Researcher: A phenylalanine on a short helix, beside an exposed strand and acidic loops, marks this site on a NUDIX domain-containing protein from Bacillales. The binder is a nanobody, numbered sequentially rather than by an antibody scheme.

Target: MREGIIRPLVICVFQQEDTILVAEGYDPLKEDYFYRPIGGGIEFGESSEEALIREMKEELDTSITDLAYLGTLENIFSFNGNIGHEIVRVYDASFTDNSFNKASTFEGIEDNGELFKVMRLPIQTFRSGELRLVPENLLKLFEVNDIARK

Starting nanobody: QVQLQESGGGLVQAGDSLRLSCAASGRDFRAYRIGWFRQAPGKEREFVAASSRILLYADSVKGRFTISRNNAKNTVYLQMNSLKPEDTAVYYCVAVDLTTGSLGDESDPRTYWGQGTQVTVSS

Computed backbone of the complex, before any changes:
Amino acid sequence: MREGIIRPLVICVFQQEDTILVAEGYDPLKEDYFYRPIGGGIEFGESSEEALIREMKEELDTSITDLAYLGTLENIFSFNGNIGHEIVRVYDASFTDNSFNKASTFEGIEDNGELFKVMRLPIQTFRSGELRLVPENLLKLFEVNDIARK
Amino acid sequence: QVQLQESGGGLVQAGDSLRLSCAASGRDFRAYRIGWFRQAPGKEREFVAASSRILLYADSVKGRFTISRNNAKNTVYLQMNSLKPEDTAVYYCVAVDLTTGSLGDESDPRTYWGQGTQVTVSS
Repeated sequence: MREGIIRPLVICVFQQEDTILVAEGYDPLKEDYFYRPIGGGIEFGESSEEALIREMKEELDTSITDLAYLGTLENIFSFNGNIGHEIVRVYDASFTDNSFNKASTFEGIEDNGELFKVMRLPIQTFRSGELRLVPENLLKLFEVNDIARK
Repeated sequence: QVQLQESGGGLVQAGDSLRLSCAASGRDFRAYRIGWFRQAPGKEREFVAASSRILLYADSVKGRFTISRNNAKNTVYLQMNSLKPEDTAVYYCVAVDLTTGSLGDESDPRTYWGQGTQVTVSS
């Protein structure tokens, strides 16, 4: 059965200087890699900030601080031949344990048993088009928020 | 609280491997994020790697160093491959309580440090 649902999600970019934190994905039908900030689903009855805090505790055993709302994106996309539809609340933040802020690579297993690998990459890598950042309009959101300065 | 004892340091040639061990004693080993910092002569301490439910790596060591954890033996290991002269440092095992601390924050009284083990990589 094909499930056509609109998913409320939260993601966080964890910007440091000119870098952000992303997970690598692969679309076998398109035969390409894509990169997405980490986060998760917003559950009934919780705010997107509460969801982000919960997801970081569940996935990484750590707290976050200095949460900054960057905006909301409507993301309609194709992955492995299926249509996805998400409403994505986008944040920036810092980790309270500085080892996460200093690490370039995170490796682990999600609660559902799937392996994950997260890496810190320069924003310019995505602006140049060398690597594909999703959601598609995330880079425009950075520009609106003047992330490079101030 | 936890006490940490490093071992496995030594003098090696560039390109060699070493494995460091950090034995932890005290209660509730699983309640700590345990990892490694290093300090070269005249430099600040720098983060290397950390282990809890997840594994963290600094950019300078990714692909060359592997951290692992044996909860049954209360021990964290750092496998260091393809060693370079710039890896020369005192390597400190460090632990922080997962709920309250920041690993390697010298101002945080809940961060626990080992005594350090010297790694020297000659060219």

How do they meet?

Modeller: Every structure and outcome here is computed, with no measurement behind it. In the binder's CDR2, Ile54 and Leu56 lie against that phenylalanine, target Phe100, while Leu55 and Tyr57 pair backbones with the target strand from Ser104 to Glu107. Binder Arg33 and CDR3 engage target Asp97.

Researcher: What do L55S and L103G do together?

Modeller: The candidate ranks far lower than the start. Binder Ser55 keeps the backbone bond to target Glu107 but loses leucine's packing there, and Gly103 gives up contact with target Ser99. Either loss could contribute.

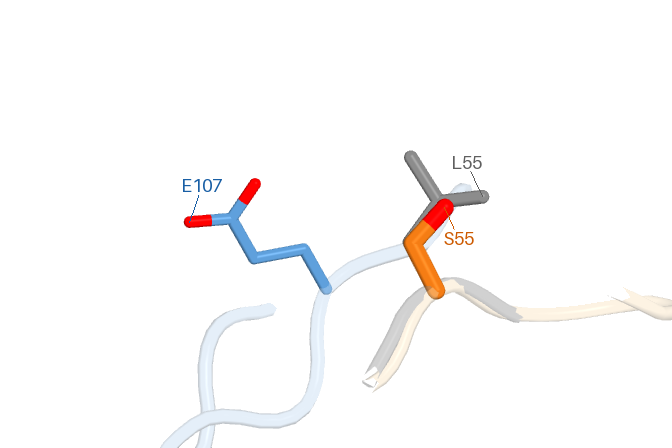
L55S beside target Glu107, with the old side chain gray, the new one orange and the target blue. Here and below, any dashes link polar atoms that lie close in one sampled model; the text follows the consensus of the predictions, so the two can differ.

Researcher: And Y57F?

Modeller: It is expected to hurt badly. Binder Tyr57 bonds to target Ser104 and Thr105 through its backbone and leans on Glu107. Removing just its hydroxyl leaves no reliably placed complex, which those contacts don't explain.

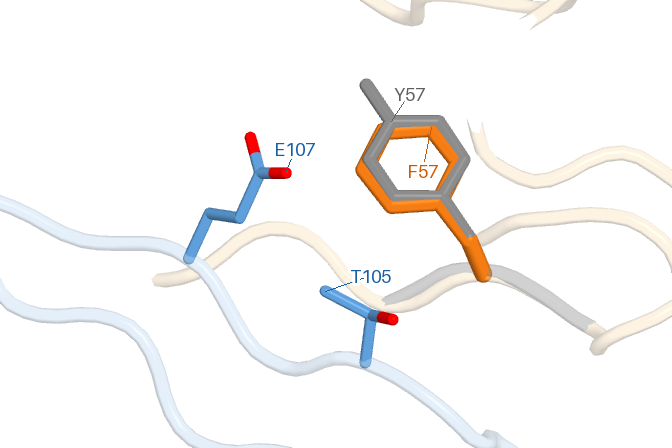
Y57F with target Thr105 and Glu107.

Researcher: What about L55I with S102A?

Modeller: That is a far poorer predicted binder, with uncertain placement. Alanine lacks the hydroxyl that binder Ser102 offers the backbone of target Thr96 and Asn98, though the branched isoleucine beside target Glu107 may also matter.

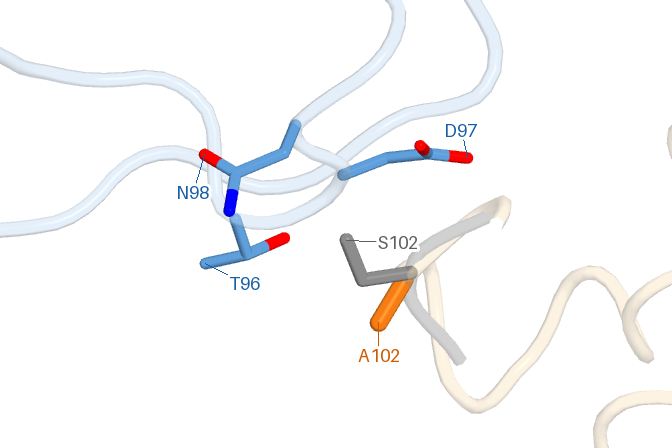
S102A laid onto the earlier pose, near target Thr96, Asp97 and Asn98.

Researcher: How do R53E and Y57W fare?

Modeller: They are computed to be highly unfavorable, and no dependable arrangement emerges. Binder Arg53 forms a salt bridge with target Asp111, which glutamate might repel, but the bulkier ring at the strand is also a suspect.

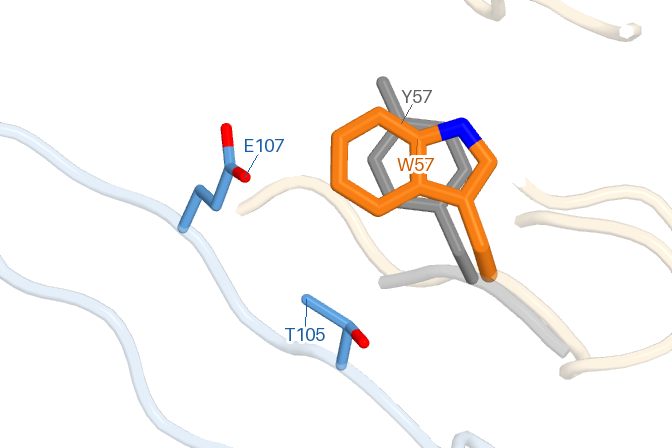
Y57W with target Thr105 and Glu107.

Researcher: L56D and V96P?

Modeller: The pair is predicted to be strongly deleterious, with the docking unresolved. Binder Leu56 nestles against target Phe100 and Phe106, where burying a charge is probably costly. Binder Val96 only grazes target Asp97, but proline could distort CDR3.

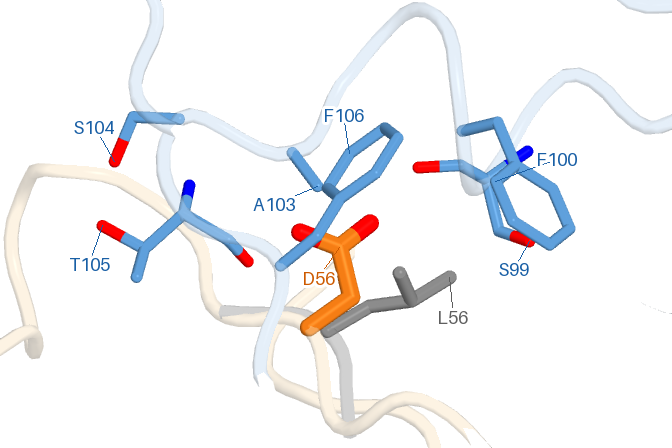
L56D laid onto the earlier pose, among target Ser99, Phe100 and Phe106.

Researcher: What about L56Y?

Modeller: It ranks higher and becomes the current lead. Binder Tyr56 retains contact with target Ser99, Phe100 and Phe106, reaches Ala103 and hydrogen-bonds to Ser99. A ring with a polar tip plausibly suits this partly oily patch. Elsewhere, binder Ser102 gains a hydrogen bond to target Asp97, while binder Arg33 loses its bond to target Leu60.

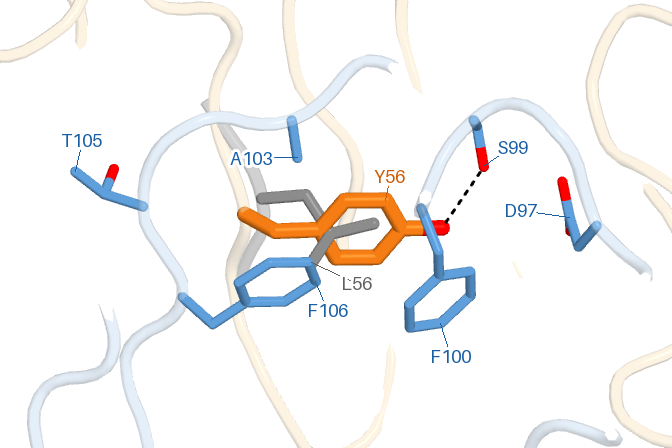
L56Y among target Ser99, Phe100, Ala103 and Phe106.

Researcher: And I54M, Y56K, Y57W and L103S?

Modeller: They rank far below the current lead. The nanobody sits differently: its Met54 meets target Met119 and Leu121, its Lys56 merely brushes target Phe106, and its Trp57 loses the strand pairing.

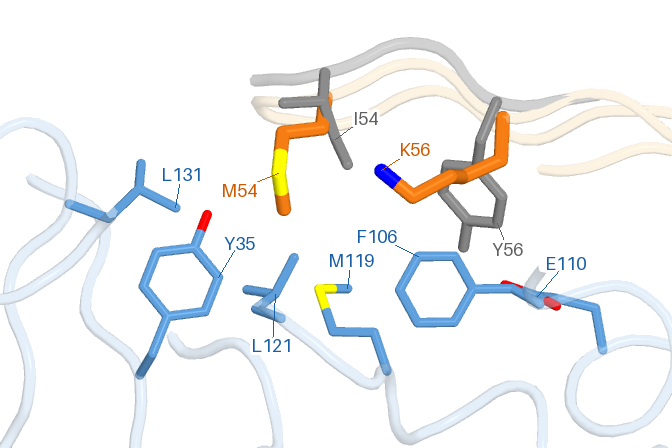
I54M and Y56K near target Phe106, Met119 and Leu121, with the old binder laid onto the new pose.

Researcher: What of I54V, Y56L, V96T and S102D?

Modeller: This is a better predicted binder, and all four substitutions carry forward. Binder Val54 trades target Phe100 for Glu107 while keeping Leu60 and Phe116. The restored Leu56 covers the same patch as tyrosine, without its hydrogen bond, and binder Thr96 stays peripheral. Binder Asp102 gains a hydrogen bond to target Asn98, perhaps offsetting the like charge of target Asp97 nearby. No substitution can be credited alone.

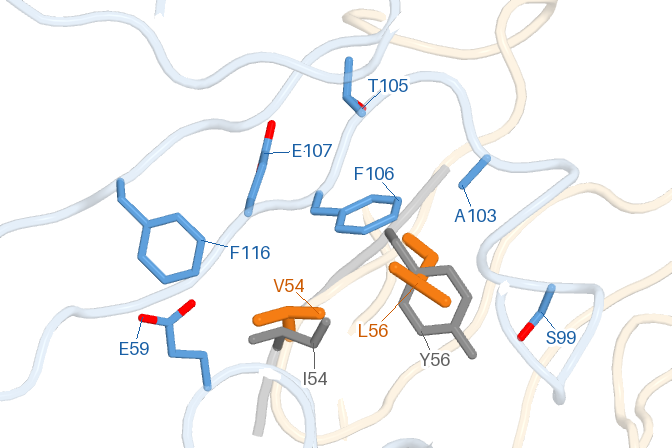
Y56L and I54V with target Ser99, Phe106, Glu107 and Phe116.

Researcher: How about R53H, L55M, L56D and G101Y?

Modeller: Together they are expected to hurt greatly, and the complex cannot be placed with confidence. Aspartate again replaces the leucine facing the target's phenylalanines, and binder Tyr101 might crowd target Asp97, which glycine hardly reaches.

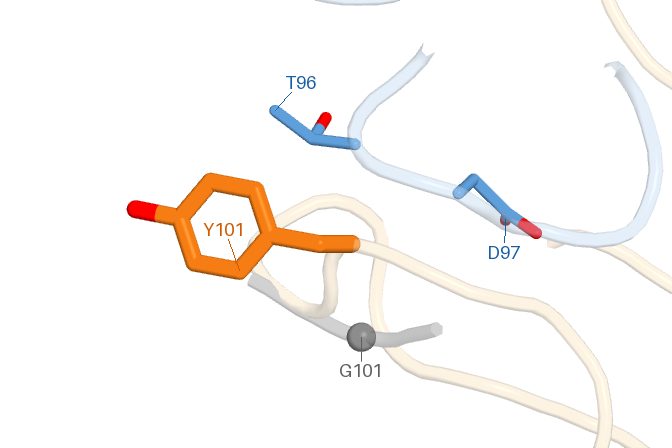
G101Y laid onto the earlier pose, beside target Thr96 and Asp97.

Researcher: D59Q, L98F, G101D and G104S?

Modeller: That set is computed to be very unfavorable, with no trustworthy geometry. In the current lead, binder Asp59 bonds to target Ser104, and binder Gly104 to target Asp97 and Lys102. Both use their backbones, and replacing glycine may restrict the loop shape required.

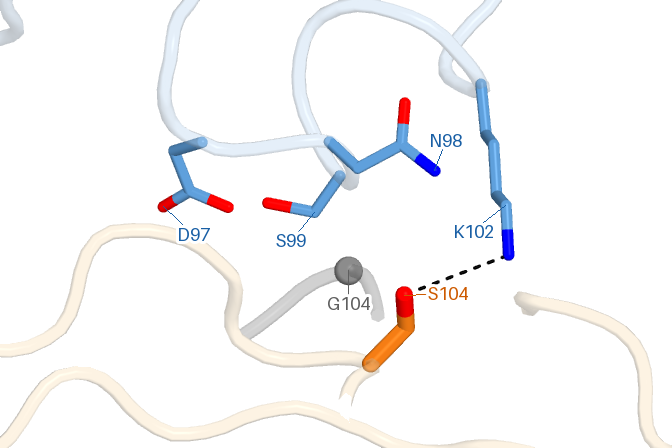
G104S near target Asp97, Asn98, Ser99 and Lys102.

Researcher: What happens with S52R, Y57H, D102Y and G104F?

Modeller: The candidate ranks far lower, and its new contacts are uncertain. Large side chains replace small ones near target Leu60 and Asp97, so crowding is plausible. The binder aspartate that bonds to target Asn98 is also gone.

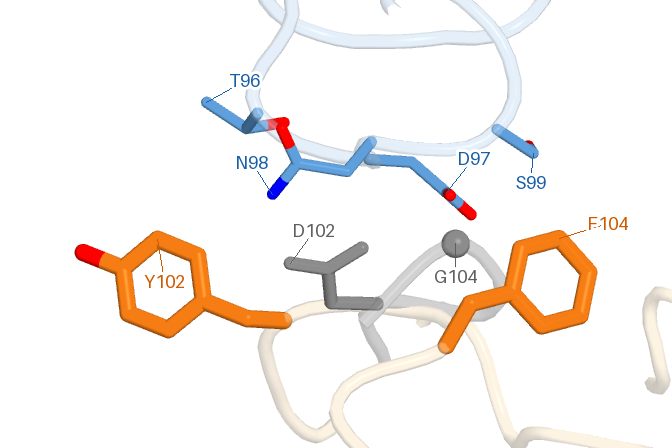
D102Y and G104F laid onto the earlier pose, along target Thr96 to Ser99.

Researcher: And L55M with L98M?

Modeller: They are predicted to be beneficial, making this the current lead. Binder Met55 preserves the backbone bond to target Glu107, while Met98 settles against target Asp61, which leucine only skims. Methionine's flexible reach may help, though neither substitution is isolated.

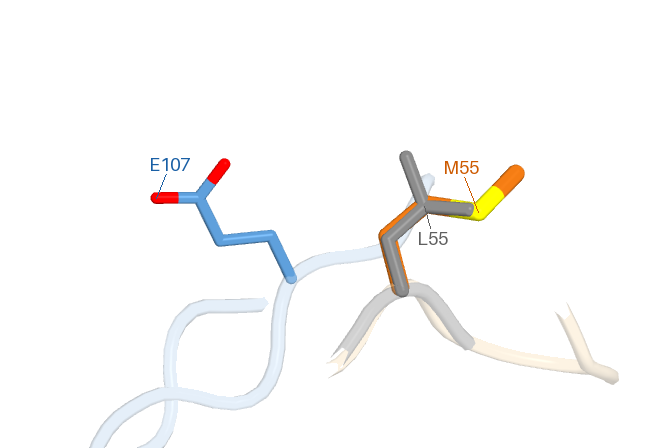
L55M beside target Glu107.

Researcher: What about S52D, L56I, Y57N and L103M?

Modeller: They give a much poorer predicted binder with no clear docking. Three substitutions fall in CDR2, which faces target Phe100 and the strand, so disturbed packing there is a reasonable guess.

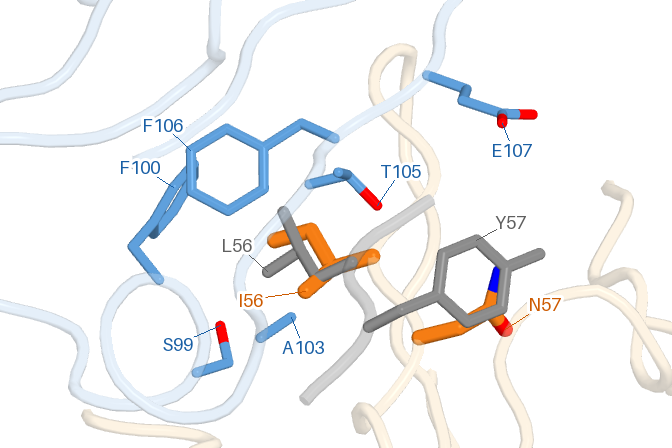
L56I and Y57N with target Phe100, Thr105, Phe106 and Glu107.

Researcher: R53S alone?

Modeller: It is predicted to be about neutral, so the current lead keeps arginine. Binder Arg53 rests against target Leu60 and Asp61, whereas serine hydrogen-bonds to the backbone of target Glu59. One interaction may compensate for the other.

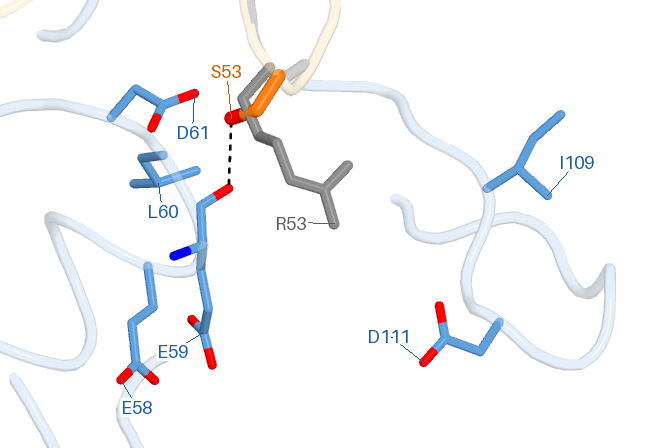
R53S near target Glu59, Leu60, Asp61 and Asp111.

Researcher: How do L103I and D105P compare?

Modeller: They rank far lower. Binder residue 103 loses its backbone bond to target Asp97, residue 105 loses its faint contact with target Asn98, and binder Asp102 loosens its hold on both. Branching and proline's rigidity may reshape CDR3.

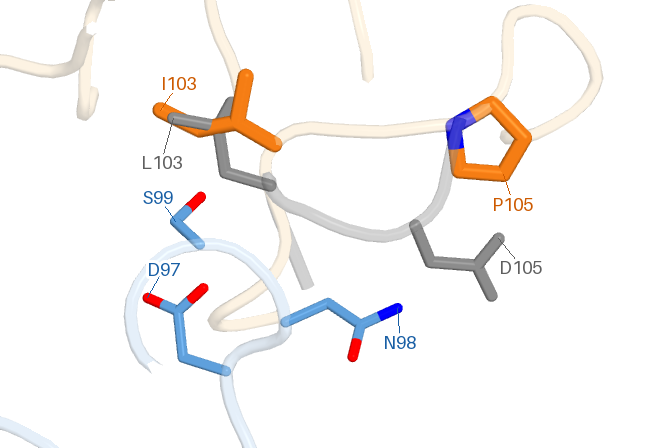
L103I and D105P beside target Asp97, Asn98 and Ser99.

Researcher: Y57K, D59H, G101N and E106W?

Modeller: These are expected to hurt severely. Binder Lys57 keeps the strand pairing but not the packing against target Glu107. Binder His59 loses the bond to target Ser104, and Trp106 forfeits a salt bridge to target Lys102. New contacts from binder Thr99 to target Thr62 and Ser63 apparently don't compensate.

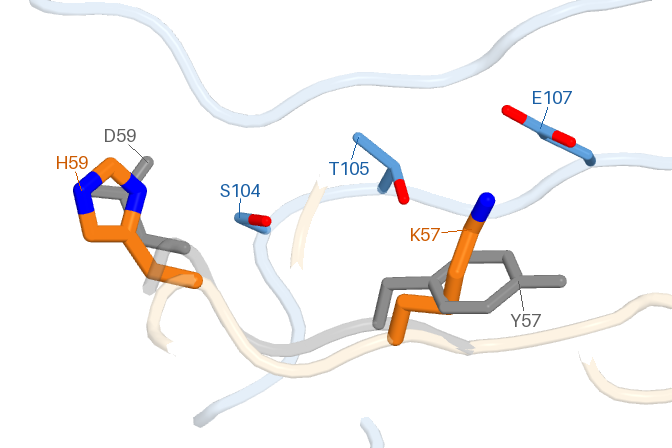
Y57K and D59H along target Ser104, Thr105 and Glu107.

Researcher: And Y57A?

Modeller: It is computed to be unfavorable. Binder Ala57 still pairs with target Ser104 and Thr105 but no longer covers Glu107, suggesting that tyrosine contributes beyond its backbone. Why phenylalanine costs more in the starting design remains unexplained.

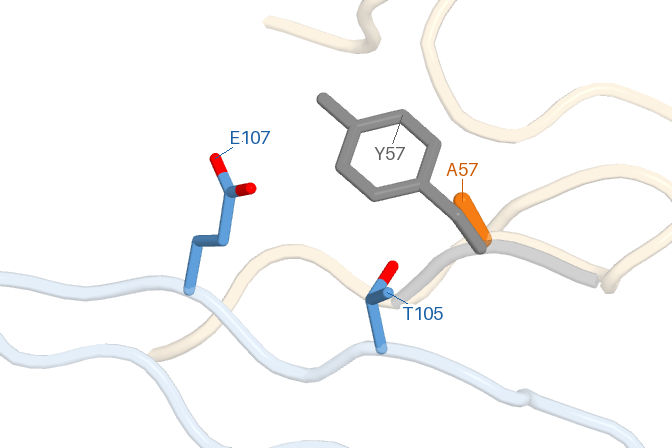
Y57A with target Thr105 and Glu107.

Researcher: Which design ranks highest overall?

Modeller: The one carrying I54V, L55M, V96T, L98M and S102D. It is a far better predicted binder than the start, with a confidently modelled interface.

Final nanobody: QVQLQESGGGLVQAGDSLRLSCAASGRDFRAYRIGWFRQAPGKEREFVAASSRVMLYADSVKGRFTISRNNAKNTVYLQMNSLKPEDTAVYYCVATDMTTGDLGDESDPRTYWGQGTQVTVSS

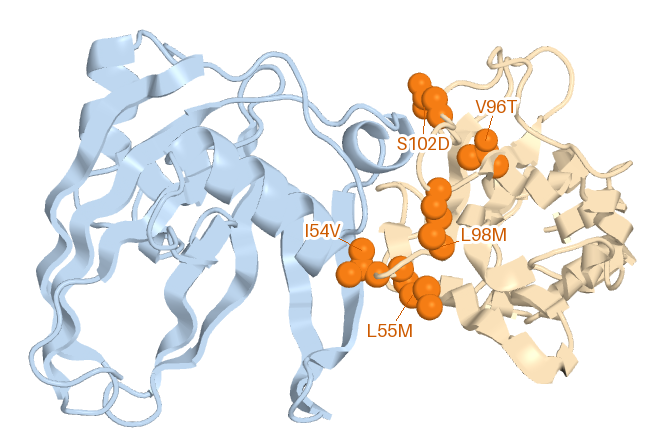
The final complex, with the target pale blue, the binder pale orange and side chains that differ from the start as orange spheres.

Researcher: So what does this target want from a binder?

Modeller: The predictions favor a CDR2 that pairs with the target strand through the backbones of binder residues 55 and 57, with tyrosine at 57. They favor an aliphatic side chain at 54 against target Leu60 and Phe116, and leucine or tyrosine at 56 against target Phe100 and Phe106. Binder position 53 accepts arginine or serine, and methionines at 55 and 98 are favored as a pair.

Around that core, binder Arg33 and Glu106 complement the charges of target Asp97 and Lys102, and framework Phe47 lies against the target helix, though none is probed alone. In CDR3, serine or aspartate at 102 bonds to target Asn98, while the backbones of 103 and 104 hold target Asp97. The predictions argue against replacing binder Tyr57 and, on the weaker evidence of combined substitutions, against charge at 56 or changes to Gly101, Leu103 and Gly104.